User: What surface does this antibody Fv cover on the very short patch repair endonuclease from Bifidobacterium?

Target: MLYALQVAGSQNKTTAEKSSYMEPLLSRLRSRLFRDGFRFRKYDDRYPGPPDIALPKYRIMIFVDPCLWHDRSECKRKAFPPEMLRIWQDAHATQWEETLEDRQRLVDEGWTVLSYWECRFCDNRRREKRLKAFLSDVRRAARLSRQ

Starting design: VH: QVQLVQSGAEVKKPGSSVKVSCKASGGTFSNPTLSWVRQAPGQGLEWMGWINIKNGSTNYAQKFQGRVIITADESSNTAYMELNSLKSEDTAVYYCAKRVSEYVERRGRYGREYDMIWGQGTMVTVSS VL: DIVLTQTPLSLPVSLGDQASISCRSSQSVLDLLGNTELHWYLQKPGQSPKLLIYKVSNRASGVPDRFSGSGSGTDFTLKISRVEAEDLGVYFCSQTDSFGIITFGAGTKLELK

The two are predicted to dock like this:
Amino acid sequence: MLYALQVAGSQNKTTAEKSSYMEPLLSRLRSRLFRDGFRFRKYDDRYPGPPDIALPKYRIMIFVDPCLWHDRSECKRKAFPPEMLRIWQDAHATQWEETLEDRQRLVDEGWTVLSYWECRFCDNRRREKRLKAFLSDVRRAARLSRQ
Amino acid sequence: QVQLVQSGAEVKKPGSSVKVSCKASGGTFSNPTLSWVRQAPGQGLEWMGWINIKNGSTNYAQKFQGRVIITADESSNTAYMELNSLKSEDTAVYYCAKRVSEYVERRGRYGREYDMIWGQGTMVTVSS
Amino acid sequence: DIVLTQTPLSLPVSLGDQASISCRSSQSVLDLLGNTELHWYLQKPGQSPKLLIYKVSNRASGVPDRFSGSGSGTDFTLKISRVEAEDLGVYFCSQTDSFGIITFGAGTKLELK
């Protein structure tokens, strides 16, 4: 069927550069965090995951996940046929379960873990509103970490 | 520490069926997926299919579509592979295999180290 | 299905030699997220296969650093810097595509001259 799309064409150069598919969105989120006064580390392998964005000062770890991993009915993007998505998810269930375990390890060690689906940010009409909500979430978590 | 223990060797006649079991024990179950792979004497490895043990979903290699049935019993941690309409060409060792990982720290870096756990193999001989 | 072609099929060596095994795929081995699910196994006589290298270049648990993997696109290589007796056996490459279809190369027998 379909697709086609090795749109990213990425290569695994290092552990810290696991996938180029998500990098455009991650770069946008990181840029907005930086402009909002936050400093962070990318793919810091001193922590389980590693997190896509780590703010150790505030004990915040942020993950942004491709929509290949979640329920198609909840996905605003709906880029893939449902049968293909099911097959992909079952074939890669191991990798997803390991990701969830790593996040639970961060939670158990006292970190605040924020997780977002990529489709939250892909609607052009709502993207700025969703980026502002993302920054608000991080600011709220940072304030709570200081109490 | 996941271990995969398979059922014993079988001798079958052409046209019959075989059902091989694979019981998983020990370890952490982060990986719901289990594969079946066979190897004819002196030949290479041939993937037959996998099952997601948690939901029963399967995917079969085209060569075996229509002849293979992979099932699982989550309550007993056992997967099964049934191959029907056996031919002499189906004489092989049949393996179950499962991806595992361990979370480790090395020199202040955290990461997962991966491995594959294979069952001991089940010889199935198809002869008249 | 993606076909994996291994060369050579037989590789006679002396202990201490460097060995190099090639795996070529019929099409790019990239999944939907851009990961390359290409792996290497060693099977010794009478044993189940053992994972050596996963995702092109990562050594599995307990694999000595004399084993290394490299490659991209359709061309992949396993290298052994100094062959030891325990390294003798048959080496297989494998891949998993985005639909979960798994294929293996035909194998390369590493054997003493």

Reply: It covers a helical stretch from Trp88 to Arg105, rich in acidic side chains, along with the loop around Asp45 and a hydrophobic patch near Leu68. H: and L: mark the binder's heavy and light chains, each numbered sequentially, and unprefixed residues are the target's. All structures and outcomes here are computed rather than measured.

User: What happens in the opening round, with H:Ser57Asn and H:Met116Tyr?

Reply: The design ranks better, and both edits carry forward. In CDR-H2, H:Asn57 keeps serine's hydrogen bond to Asp90 and also rests against that residue. H:116 has no lasting target contact either way. The closer fit may help, but neither edit is tested alone.

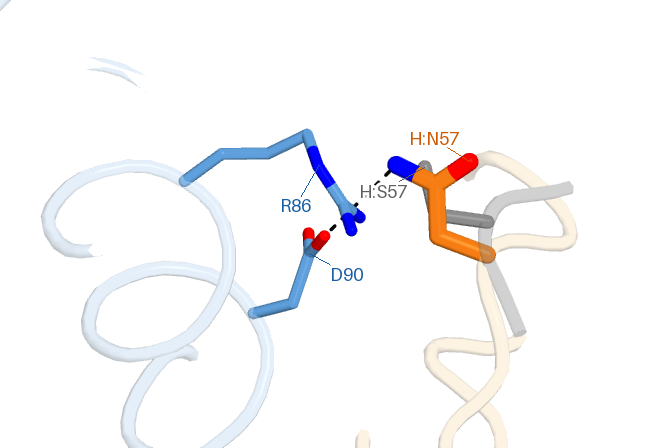
H:Ser57Asn beside Arg86 and Asp90, with the old side chain gray, the new one orange and target residues blue. These views use one predicted model apiece and draw its polar contacts as dashes; the discussion ignores those that don't recur across predictions.

User: Building on that, what about H:Thr33Leu in CDR-H1?

Reply: It ranks about level with the best design so far and is not kept. Threonine's hydrogen bonds to the Asp90 backbone and Thr94 give way to nonpolar contact with Ala91, perhaps an even trade.

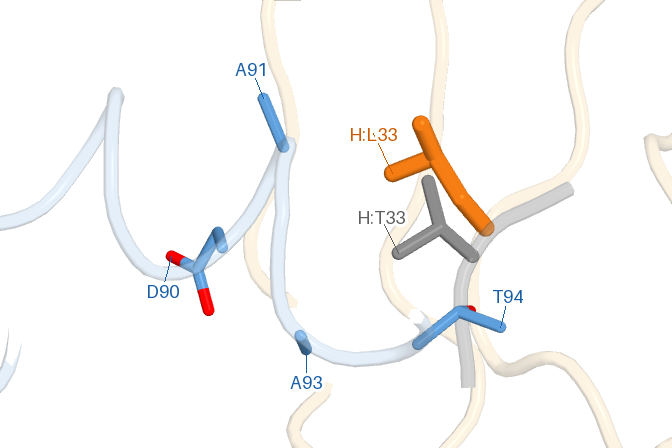
H:Thr33Leu near Asp90, Ala91 and Thr94.

User: And L:Asp31Asn with L:Leu32His in CDR-L1?

Reply: This pair ranks worse and is dropped. L:Asn31 loses aspartate's contact with Trp88, while L:His32 still meets Leu68 and Trp88, adding His92 and a backbone hydrogen bond to Tyr21. Histidine may suit this greasy patch poorly, though either edit could be responsible.

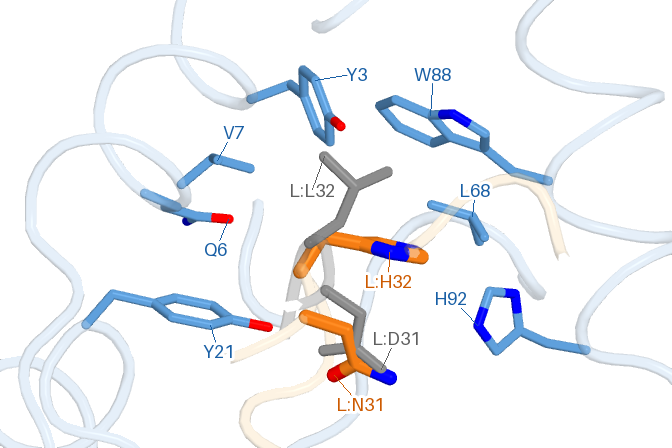
L:Asp31Asn and L:Leu32His among Tyr21, Leu68, Trp88 and His92.

User: How do H:Arg112Tyr and L:Leu33Tyr fare?

Reply: They rank worse, so neither stays. In CDR-H3, tyrosine makes hydrogen bonds but gives up arginine's salt bridges to Glu101 and Asp102. L:Tyr33 hydrogen-bonds to Trp69 but leaves Tyr21, Leu68 and Trp88, and the binder settles differently. Lost charge pairing and added bulk are both plausible costs.

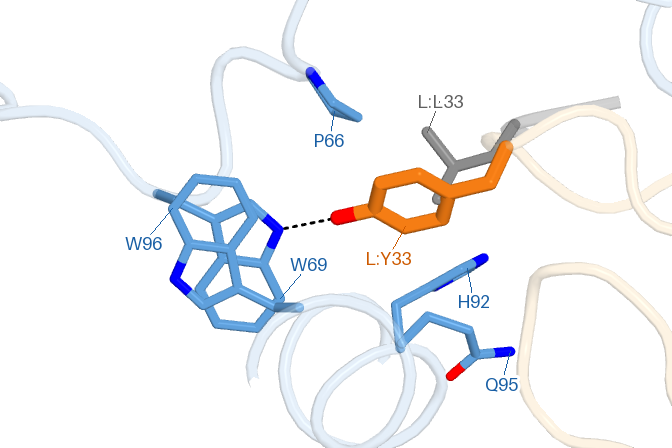
L:Leu33Tyr near Pro66, Trp69, His92 and Gln95, with the old binder laid onto the new pose.

User: What about H:Trp50Asn with L:Leu33Val?

Reply: The result ranks far worse and is discarded. The CDR-H2 tryptophan lies against Asp90 and Ala91, a contact asparagine fails to hold. Valine retains Trp88 but loses Tyr21, Pro66 and Leu68. Shrinking both side chains probably leaves gaps, in unknown shares.

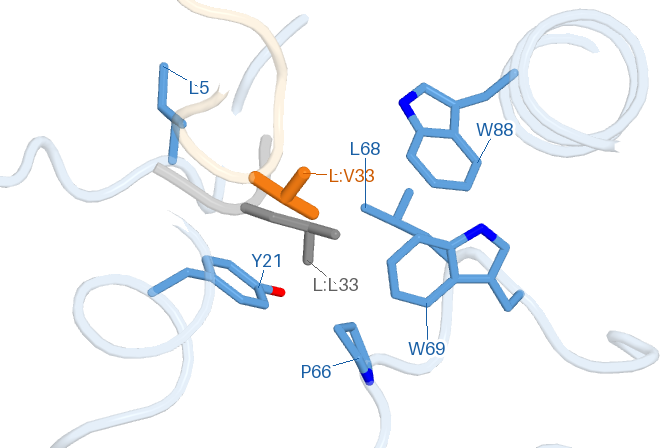
L:Leu33Val with Tyr21, Pro66, Leu68 and Trp88.

User: Suppose CDR-H3 takes H:Tyr103Gln and H:Tyr110Gln?

Reply: The ranking hardly moves, and the tyrosines stay. H:Gln103 still touches Pro48 and Arg105, while the backbone hydrogen bonding at H:110 moves from Asp45 to Arg46 and Tyr47. Neither ring appears essential.

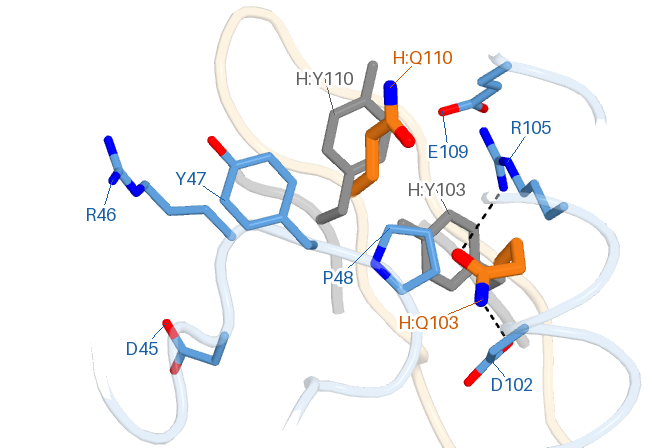
H:Tyr103Gln and H:Tyr110Gln by the Asp45 to Pro48 loop and Arg105.

User: And H:Tyr103His with L:Asp97Ser?

Reply: These rank about the same and are left out. Histidine keeps Arg105 but loses Pro48. In CDR-L3, serine gives up only a glancing contact with His92, so little seems at stake.

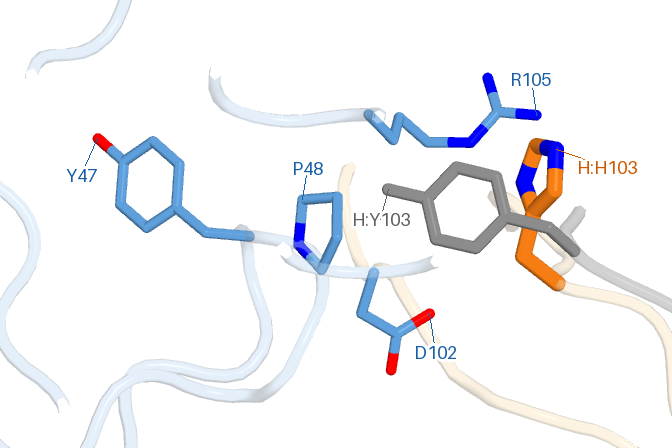
H:Tyr103His near Pro48 and Arg105.

User: What does L:Ser98Asp do in CDR-L3?

Reply: It ranks better and joins the best design so far. Serine simply leans on Trp88, whereas aspartate also hydrogen-bonds to it, and a backbone hydrogen bond to His92 appears. A carboxylate is a good partner for tryptophan's ring NH, which may explain the gain. Nearby, L:Leu32 trades Trp88 for Phe80, and L:Phe99 picks up both.

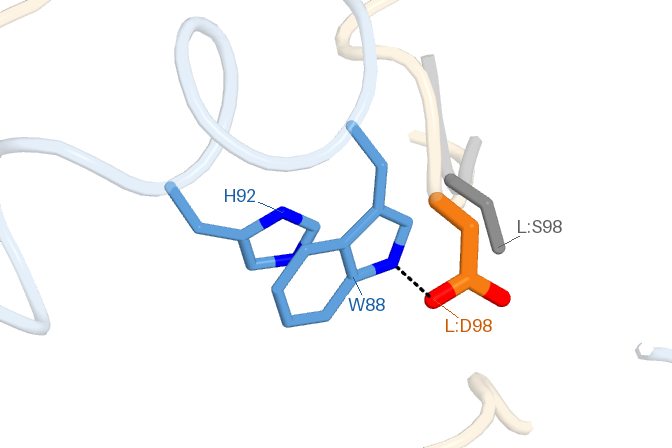
L:Ser98Asp beside Trp88 and His92.

User: From there, how about L:Leu32Met?

Reply: It makes no real difference to the ranking, so leucine remains. Methionine retains Leu68 and Phe80 and reaches Tyr3 and Tyr21. Either nonpolar chain seems to serve.

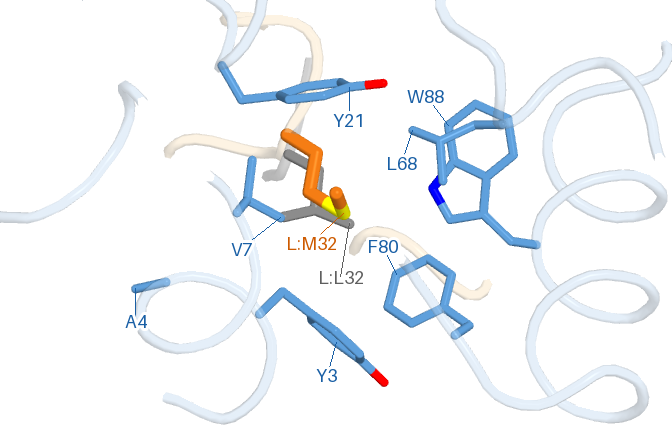
L:Leu32Met among Tyr3, Tyr21, Leu68 and Phe80.

User: What comes of H:Thr33Phe with H:Tyr103Leu?

Reply: Together they rank better, and both are adopted. Phenylalanine exchanges a hydrogen bond to the Asp90 backbone for contact with Ala91. Leucine keeps Pro48 and Arg105 and adds Asp102. Snugger nonpolar packing may be the reason, though the credit cannot be divided.

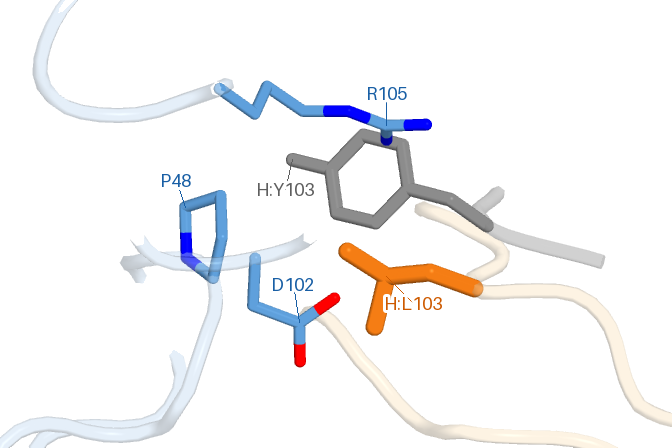
H:Tyr103Leu with Pro48, Asp102 and Arg105.

User: And H:Asn55Leu in CDR-H2?

Reply: The design ranks much as before, and asparagine stays. Leucine loses the hydrogen bond to Asp90 and only grazes it. H:Asn52 and H:Asn57 also bond to that carboxylate, which may cushion the loss.

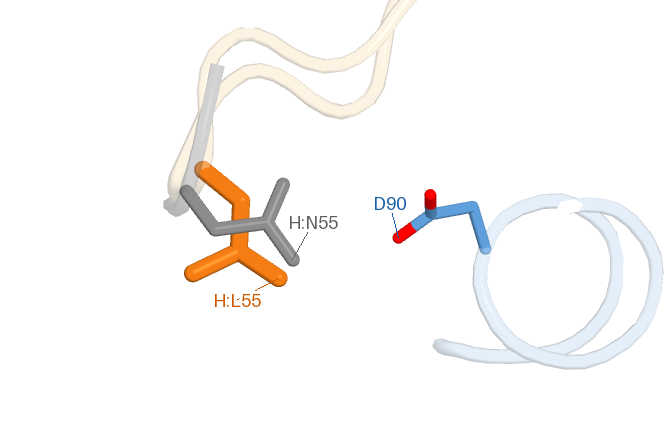
H:Asn55Leu next to Asp90.

User: How does L:Phe99Met in CDR-L3 compare?

Reply: It ranks about even and is not retained. Methionine meets Phe80, Met84, Ile87 and Trp88 just as phenylalanine does, suggesting that this patch needs no aromatic partner.

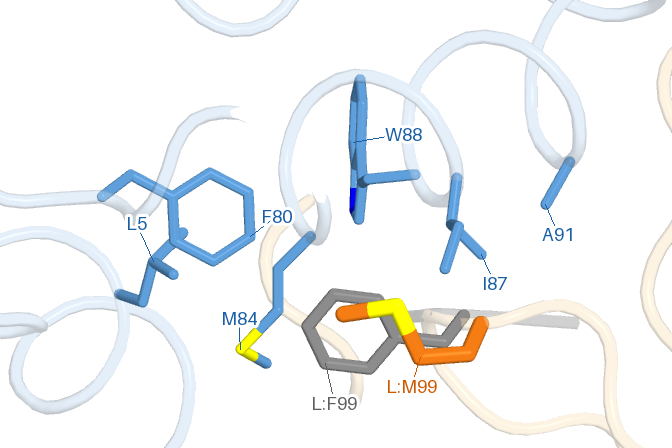
L:Phe99Met against Phe80, Met84, Ile87 and Trp88.

User: What about H:Arg99Lys with L:Gly100Leu?

Reply: That combination ranks worse and is set aside. In CDR-H3, lysine keeps the charge but loses arginine's salt bridge to Glu98. In CDR-L3, leucine presses against Ala91, which glycine only skims. The binder moves, and H:Pro32 loses Ala93, Thr94 and Glu97. Either the missing bridge or crowding could be the cause.

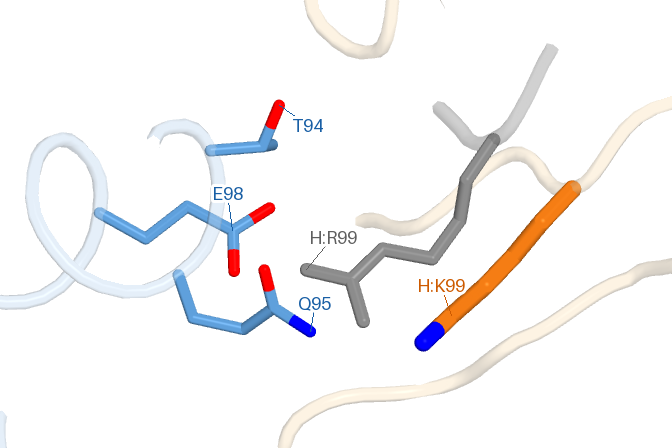
H:Arg99Lys near Thr94, Gln95 and Glu98.

User: And H:Phe33Leu?

Reply: The ranking is essentially unchanged, so phenylalanine stays. Both touch Ala91. Since leucine also matches threonine earlier, this position looks tolerant, hinting that H:Leu103 matters more in the paired gain.

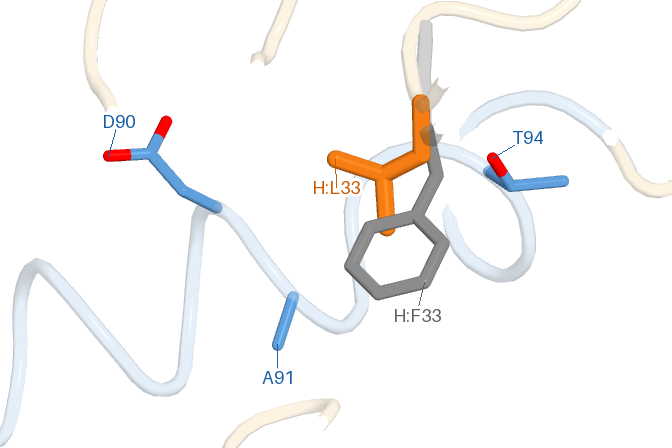
H:Phe33Leu beside Asp90, Ala91 and Thr94.

User: What happens with H:Tyr110Trp and L:Leu32Pro?

Reply: They rank about the same and do not carry forward. Tryptophan preserves the backbone hydrogen bond to Asp45, adding a bond to the Arg46 backbone and contact with Arg105. Proline loses Leu5, Leu68 and Phe80 but gains a backbone bond to Tyr21. Gains and losses may cancel.

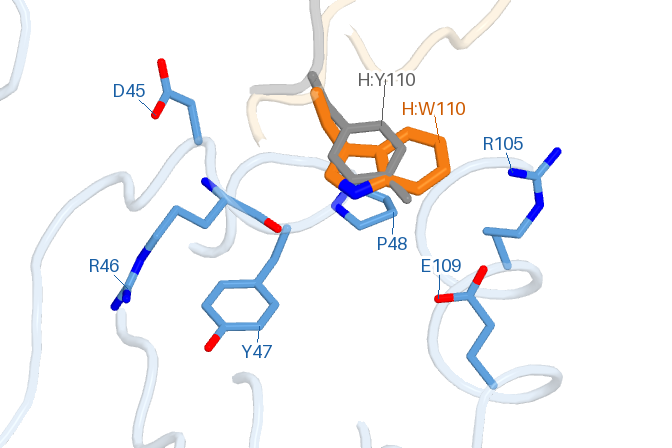
H:Tyr110Trp along Asp45, Arg46, Tyr47, Pro48 and Arg105.

User: How about L:Phe99Trp?

Reply: It ranks no better or worse, and phenylalanine remains. The larger ring touches the same Phe80, Met84, Ile87 and Trp88, so extra size apparently buys nothing.

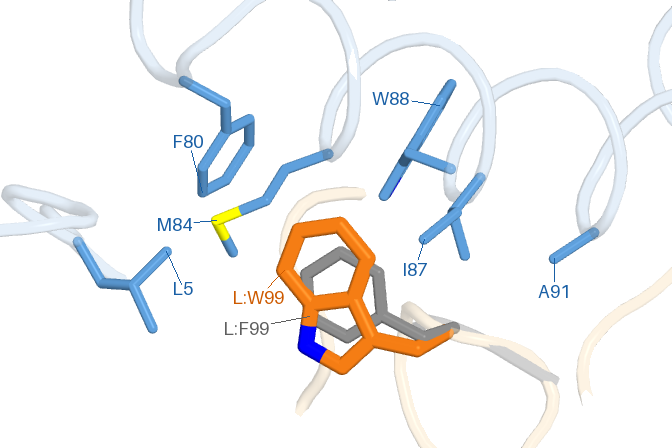
L:Phe99Trp with Phe80, Met84, Ile87 and Trp88.

User: And H:Tyr110Phe with L:Phe99Lys?

Reply: This ranks on a par with the best design so far, which stands. H:Phe110 keeps tyrosine's loop contacts and adds Arg105, so the hydroxyl seems dispensable. Lysine holds Met84 and Ile87 but loses Phe80 and Trp88, and the contacts do not explain why no cost shows.

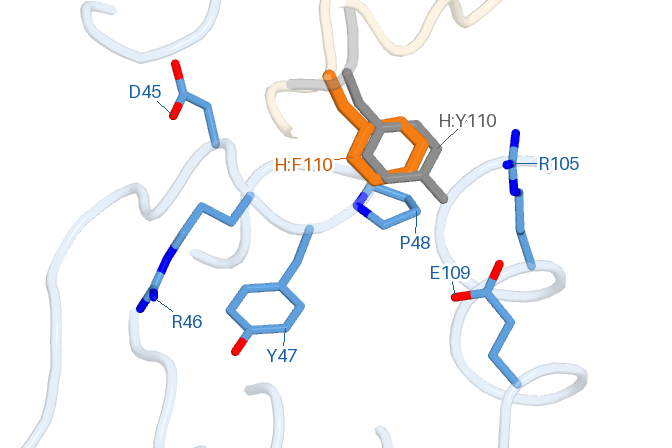
H:Tyr110Phe near Asp45, Arg46, Tyr47, Pro48 and Arg105.

User: Which design is best overall?

Reply: The one carrying H:Thr33Phe, H:Ser57Asn, H:Tyr103Leu, H:Met116Tyr and L:Ser98Asp. It ranks far better than the start and its interface is confidently predicted, though real binding is unknown.

Final design: VH: QVQLVQSGAEVKKPGSSVKVSCKASGGTFSNPFLSWVRQAPGQGLEWMGWINIKNGNTNYAQKFQGRVIITADESSNTAYMELNSLKSEDTAVYYCAKRVSELVERRGRYGREYDYIWGQGTMVTVSS VL: DIVLTQTPLSLPVSLGDQASISCRSSQSVLDLLGNTELHWYLQKPGQSPKLLIYKVSNRASGVPDRFSGSGSGTDFTLKISRVEAEDLGVYFCSQTDDFGIITFGAGTKLELK

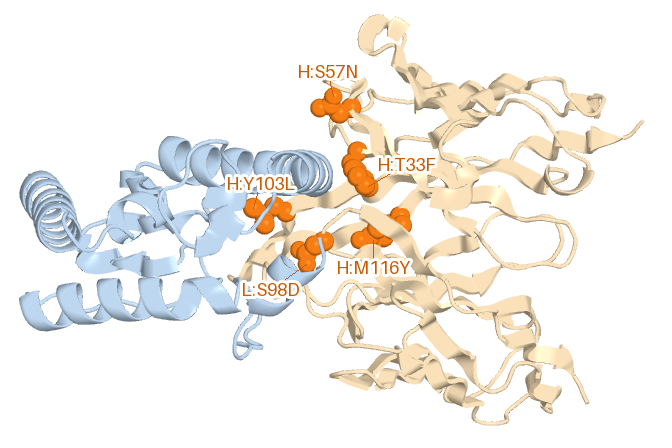
The whole final complex, with the target pale blue, the binder pale orange and side chains that differ from the start as orange spheres.

User: So what does this target want from a binder?

Reply: The predictions favor pairing polar partners with its central helical stretch and covering the nonpolar surfaces alongside. Asp90 takes hydrogen bonds from H:Asn52 and H:Asn57, with H:Trp50 lying beside it. Glu97, Glu98, Glu101 and Asp102 are met by H:Lys54, H:Arg99 and H:Arg112. Aspartate at L:98, facing Trp88, is the only gain traced to a single edit. Leucine suits L:33 near Trp88 and H:103 between Pro48 and Arg105, while H:33, H:110 and L:99 accept varied side chains.

The predictions argue against shrinking H:Trp50, resizing L:Leu33, replacing H:Arg99 or H:Arg112, enlarging L:Gly100, or combining L:Asn31 with L:His32. Each of these cautions rests on paired edits, so the individual culprits remain uncertain.